Substitutions in a nanobody designed against a TfoX/Sxy family regulator

The target was a transcriptional regulator of competence genes from Pseudomonadota, of the TfoX/Sxy family, represented by a sequence that may cover only one domain: MSVVSARELALDFAERIKTLGAISVSRFFGGAGLVVAGVQFGFVMKGSLYLRVNDKTRPNFEALGAAPFTYAGRTDKVTVATYYEAPCDVVDDPDELGRWANEAHCAALAARQRSRSAKRG

The starting binder was a nanobody of 112 residues: EVQLVESGGGLVQAGGSLRLSCVASGITVRTAHLAWYRQPPGNERDWVATILKDVPIYADSVKGRFTVSRDNAKNTLYLQMNSLEPEDTATYYCWDLHNQIWGQGTLVTVSS

The predicted pose of the binder on its target:
Amino acid sequence: MSVVSARELALDFAERIKTLGAISVSRFFGGAGLVVAGVQFGFVMKGSLYLRVNDKTRPNFEALGAAPFTYAGRTDKVTVATYYEAPCDVVDDPDELGRWANEAHCAALAARQRSRSAKRG
Amino acid sequence: EVQLVESGGGLVQAGGSLRLSCVASGITVRTAHLAWYRQPPGNERDWVATILKDVPIYADSVKGRFTVSRDNAKNTLYLQMNSLEPEDTATYYCWDLHNQIWGQGTLVTVSS
């Protein structure tokens, strides 16, 4: 039985996203991560693309009905509020996909930069 | 500042065992989303295992041989590696999803 793997779908997205240069695909959490220069800006899980968000961009996802990534914990559902499913209208539009992916990369990079320099602040 | 420091790597014979440690600072291991990755020589980093609260998840290639756990009092994530194979030779990294921070890595070499 042939099933489109998370890796195959992530490679397809990496080809379609033109705004970020070379995108690496790596295994991630039972799916596939999308990485630029060591920063994971998104991932594919169960056939869906998830993109990194911050407080500025999250409302745009929610306005289109997108939800954060969730998984079943031992006793309850766990929400990963920093990654949201990319809306279908975004995924189907190459220009929007590129723009939203670029914002996701900026959000992920800012999170790493903030974590490295928290005491300088 | 968030830091992750791996240790416990070394040279081991095939079939042997090692336990890796990832000591965290600037984050709390109990609530963090942490993962182990490895980078074999000449290859890209590849995911090994994640612990989600108290629920571990493993790549198929290591399932049944590796165990991830944590000690919240020591703020440390562990990777117990049993039945090691030469294909497990790699630099092993700890990674934090939220902050996008990697440790420096610890080298594991498995000889035949």

The site combined a hydrophobic patch, including target F28, F29, Y71, V78, V80 and Y83, with a helix carrying target R112, S115 and R116. The binder's CDR2 lay against the patch, its CDR3 reached from the patch to the helix, and its framework residues Y37, D46 and W47 met target R27. Residues are numbered sequentially along each chain, not by an antibody scheme. Nothing was measured in the laboratory: all structures and effects on binding were a model's predictions. Each candidate was made from the running best, initially the starting design, and compared with it.

The first candidate carried N99D in CDR3, where the asparagine had rested against target S115 and hydrogen-bonded to it. The substitution was predicted to impair binding and was dropped. The model could not place this binder with confidence, so no new contacts could be assigned. Aspartate has nearly the shape of asparagine, which suggested that the negative charge or the loss of a hydrogen-bond donor was responsible.

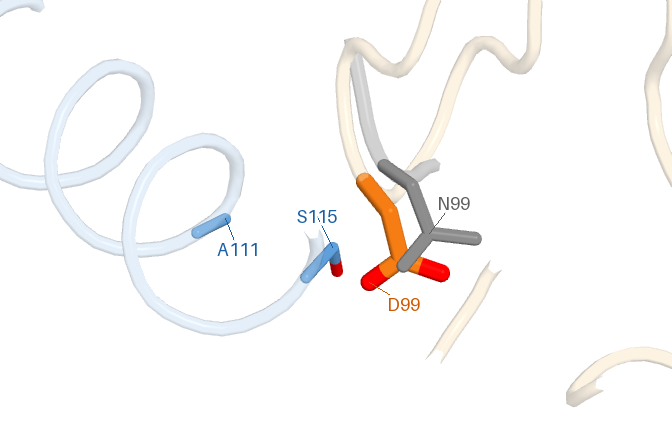
Binder N99D beside target A111 and S115, with the old side chain in gray, the new one in orange and target residues in blue. Only one of the repeated predictions is pictured each time, with dashes for its possible hydrogen bonds; the text follows the consensus of the predictions, so the two can differ.

L97F enlarged a CDR3 leucine that lay against target F28 and Y83 and made a backbone hydrogen bond to target R52. It was predicted to be harmless but no improvement, and leucine was retained. The phenylalanine still touched target F28 and Y83 and also reached F43 and V80, although the bond to R52 was no longer seen. Nearby, binder H98 gained a hydrogen bond to target T82. The pocket apparently had room for a larger nonpolar group, with gains and losses roughly cancelling.

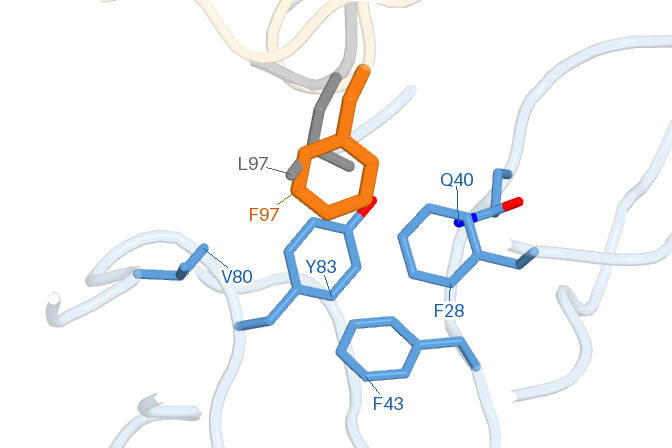
Binder L97F among target F28, Q40, F43, V80 and Y83.

L97Y put tyrosine in place of the same leucine, next to target F28 and Y83. This candidate was far inferior by the score and was discarded. No reliable arrangement of the complex emerged. Because tyrosine differs from the tolerated phenylalanine only by a hydroxyl, the likely cost was crowding that polar group into a hydrophobic pocket without a suitable partner.

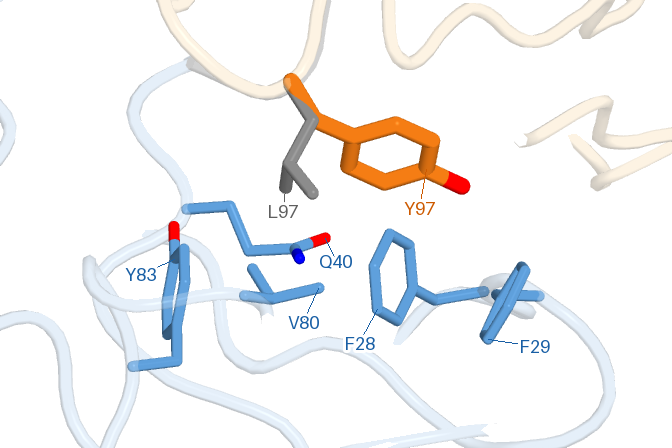
Binder L97Y, overlaid on the earlier design's pose, with target F28, F29, Q40, V80 and Y83.

In CDR2, L52I replaced a leucine in contact with target F29 and Y71. The change was computed to be unfavorable and was not kept. The binder's placement became uncertain, leaving no contacts to explain the result. The two side chains are alike in size and hydrophobicity, so the branch nearer the backbone in isoleucine may simply have fitted less well.

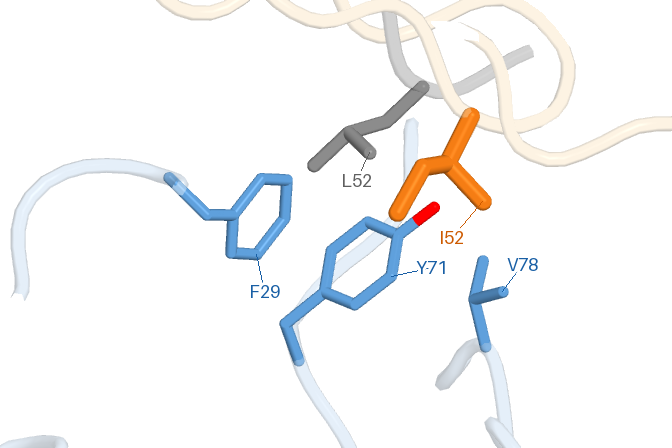
Binder L52I with target F29, Y71 and V78.

T50K exchanged a short CDR2 threonine, which sat against target F29, for lysine. By the model, this candidate was much less likely to bind, and threonine stayed. There was no dependable structure to inspect. A long, charged side chain was probably hard to accommodate where binder W47, L52 and I57 already gathered around the same target ring.

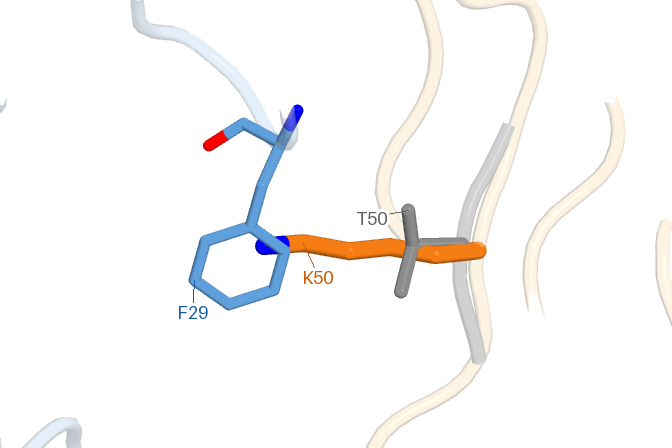
Binder T50K, overlaid on the earlier design's pose, beside target F29.

Q100E altered a CDR3 glutamine that hydrogen-bonded to the backbone of target Q40 and to target Y83 while leaning on target R112. It was predicted to be very harmful and was rejected. The model found no convincing way to seat the binder. Glutamine can donate a hydrogen bond to a backbone carbonyl, whereas charged glutamate cannot and is more costly to bury. Those penalties plausibly outweighed any attraction to the neighboring target arginines.

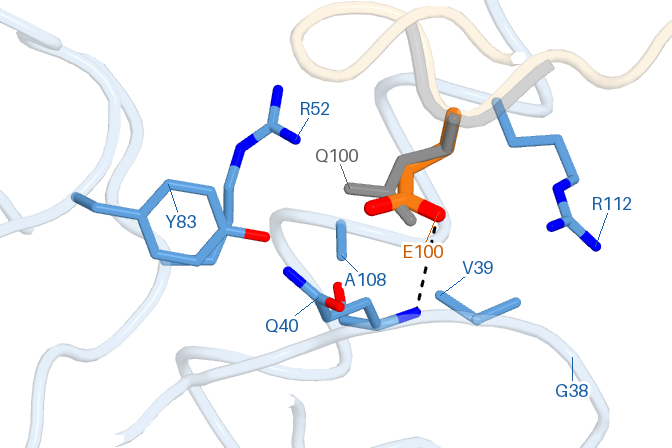
Binder Q100E surrounded by target G38, V39, Q40, R52, Y83, A108 and R112.

N99H returned to the asparagine that touched and hydrogen-bonded to target S115. Predicted binding was essentially unchanged, so the starting design remained the running best. Histidine stayed against target S115 without the hydrogen bond, and binder I101 picked up contact with target R112. That bond therefore seemed dispensable, making charge the likelier explanation for the earlier aspartate result.

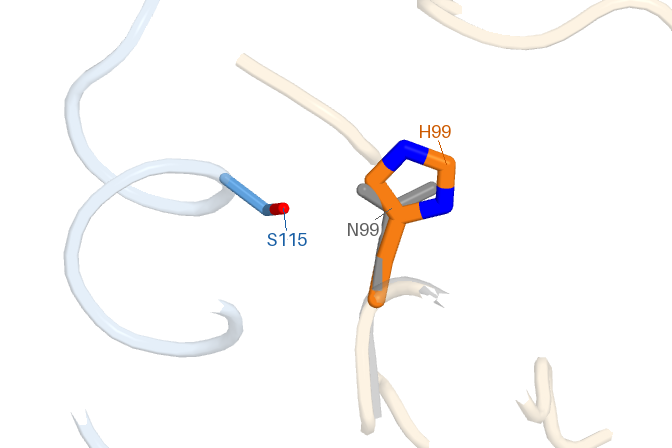
Binder N99H next to target S115.

In CDR1, H33F replaced a histidine that hydrogen-bonded to target Y71 and touched target V80. The substitution was predicted to improve binding, and this candidate became the running best. Phenylalanine gave up the hydrogen bond but settled against target F28 and F29 as well as V80. Elsewhere, binder L52 met target V78, binder H98 hydrogen-bonded to target T82, and binder Q100 reached target V39. A nonpolar ring probably complemented this aromatic patch better than the polar imidazole had.

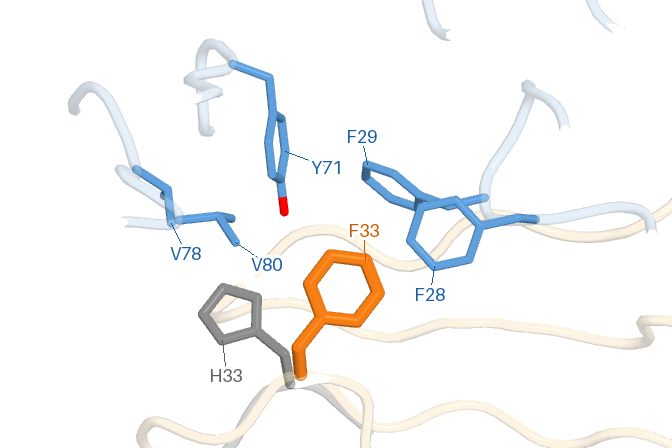
Binder H33F with target F28, F29, Y71, V78 and V80.

With H33F in place, H98R changed a CDR3 histidine that made a backbone hydrogen bond to target R52 and both touched and hydrogen-bonded to target T82. It was computed to be strongly unfavorable and was set aside. The complex could no longer be modelled with confidence. Arginine would have brought extra length and a positive charge close to target R52, so crowding and repulsion were both plausible causes.

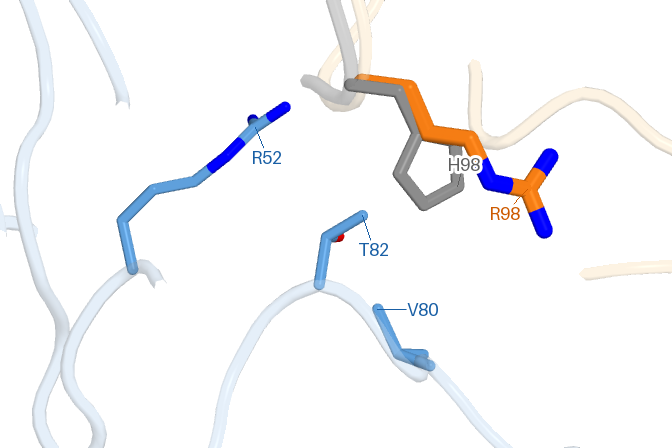
Binder H98R near target R52, V80 and T82.

W95Q removed the CDR3 tryptophan that lay against target F28 and Q40. The candidate was inferior by the score, and tryptophan was kept. Glutamine made no lasting contact with the target. In addition, binder Y37 lost its hydrogen bond to the backbone of target R27, and binder L97 lost contact with target Y83. The large indole thus appeared to support neighboring interactions as well as making its own.

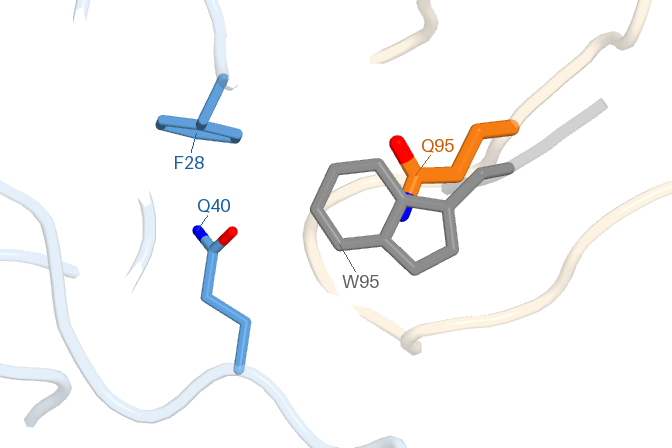
Binder W95Q with target F28 and Q40.

D54Y placed tyrosine at a CDR2 position where aspartate had no consistent target partner. The model made this candidate less likely to bind, and it was not carried forward. The tyrosine only grazed target R74, T75 and D76. It probably buried too little surface to compensate for removing a residue that suits tight turns and whose charge complemented target R74.

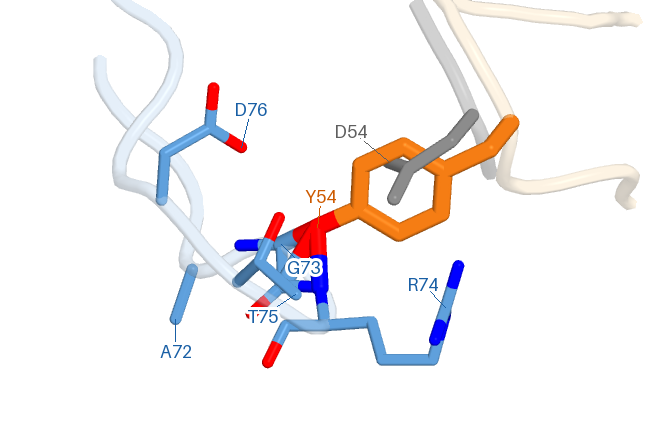
Binder D54Y alongside target A72, G73, R74, T75 and D76.

H98N substituted asparagine for the histidine that engaged target T82 and, through a backbone hydrogen bond, target R52. It was predicted to be helpful, making H33F+H98N the running best. Asparagine preserved the same interactions, while binder K53 lost contact with target V78, so the contacts did not explain the gain. Taken with the arginine result, it suggested that a compact, neutral polar group suited the space beside target R52.

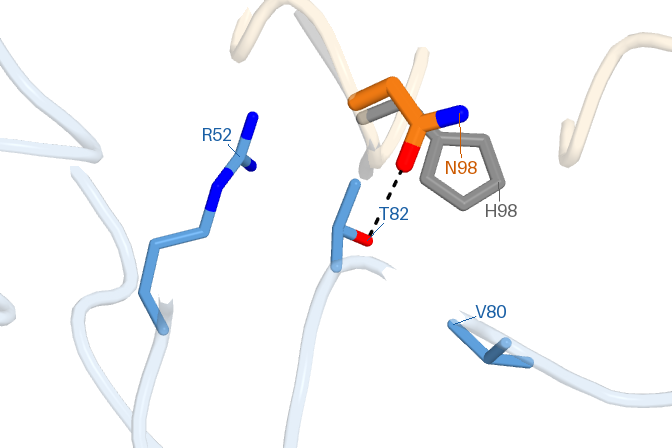
Binder H98N near target R52, V80 and T82.

W95Y put a smaller aromatic residue in place of the tryptophan bordering target F28 and Q40. This was predicted to impair binding severely, and the running best stood. No trustworthy binding geometry was obtained. Since neither glutamine nor tyrosine could stand in for tryptophan, the position seemed to depend on the size and shape of the indole, and aromatic character alone was insufficient.

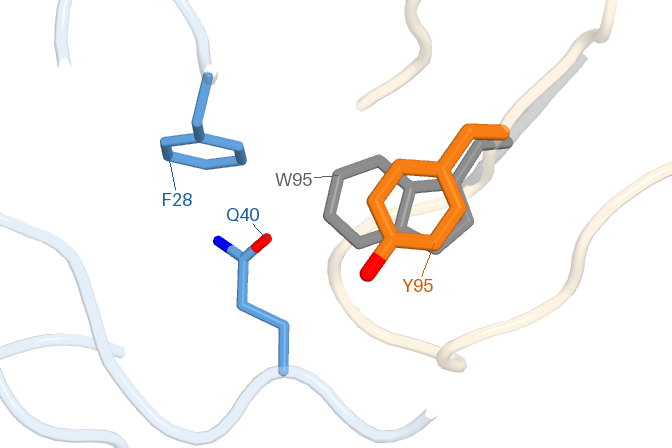
Binder W95Y with target F28 and Q40.

G26L added a side chain to a CDR1 glycine that had no persistent contact with the target. The effect was computed to be neutral, and glycine was retained. Leucine reached target A118 on the helix, but binder I101 lost contact with target R116. One peripheral contact may merely have been traded for another.

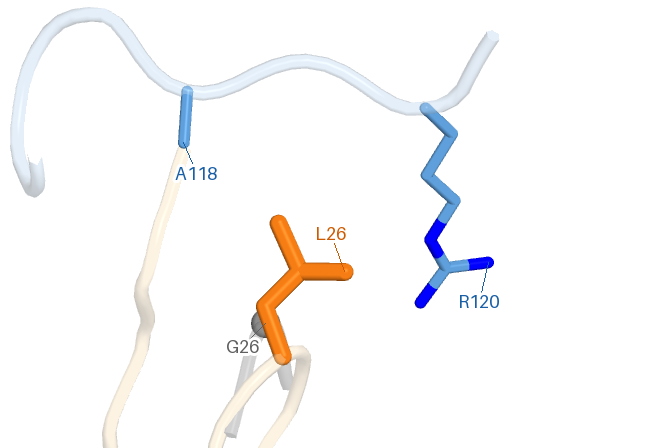
Binder G26L beside target A118 and R120.

P56L replaced a CDR2 proline that likewise made no regular contact with the target. The candidate was superior by the score, and H33F+H98N+P56L became the running best. Leucine did not engage the target either, but contacts around it shifted. Binder D54 met target G73 as binder V55 left it, and binder L52 lost target Y71. The packing of binder F33 against target F28 and F29, first seen with H33F, registered anew. The benefit was probably indirect, with removal of the proline ring letting the loop settle differently.

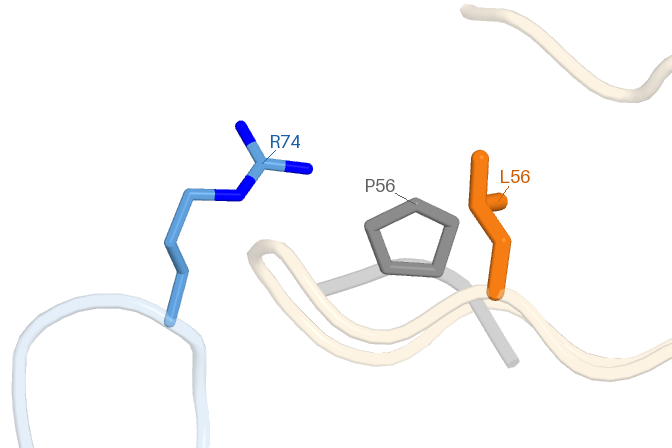
Binder P56L with target R74.

A59D introduced aspartate at a CDR2 alanine that only brushed target R27. The substitution was computed to be favorable and joined the running best. The aspartate formed a salt bridge with target R27, and binder W47 gained a backbone hydrogen bond to the same residue. The carboxylate likely turned a marginal contact into a useful charge pair, reinforcing the one made by binder D46.

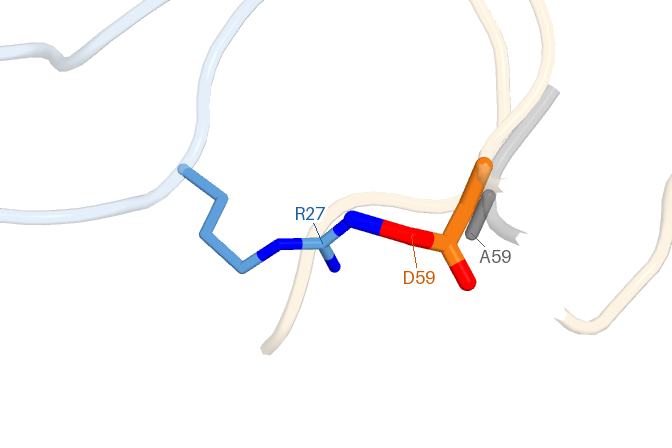
Binder A59D next to target R27.

The best design overall was H33F+P56L+A59D+H98N. It was far superior to the starting design by the score, and its interface was predicted with confidence. Its sequence was: EVQLVESGGGLVQAGGSLRLSCVASGITVRTAFLAWYRQPPGNERDWVATILKDVLIYDDSVKGRFTVSRDNAKNTLYLQMNSLEPEDTATYYCWDLNNQIWGQGTLVTVSS

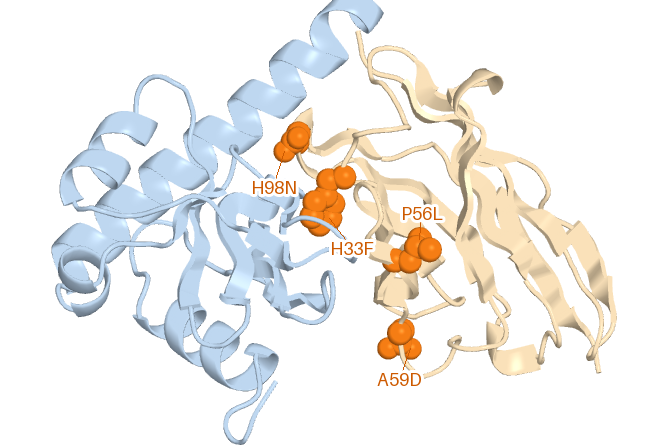
The whole final complex, with the target in pale blue, the binder in pale orange and the side chains of H33F+P56L+A59D+H98N as orange spheres.

The predictions favored a binder that covered target F28, F29 and their hydrophobic neighbors with well-fitted nonpolar side chains. On the binder, this meant phenylalanine at 33, tryptophan at 95, leucine rather than isoleucine at 52, and leucine or phenylalanine at 97, with a small threonine at 50. Binder W47 and I57 also lined this patch but were never varied. In CDR3, the model preferred neutral polar residues: asparagine at 98 beside target R52 and T82, asparagine or histidine at 99 against target S115, and glutamine at 100 for hydrogen bonds to target Q40 and Y83. It also favored aspartate at binder 59, paired with target R27, and leucine over proline at binder 56, probably for the shape of the loop.

The predictions argued against lysine at binder 50, arginine at 98, tyrosine at 54 or 97, and smaller replacements for the tryptophan at 95. Although the site was rich in arginine, they also argued against acids at binder 99 and 100. Added negative charge was predicted to help only where it formed a direct salt bridge without displacing an existing hydrogen bond.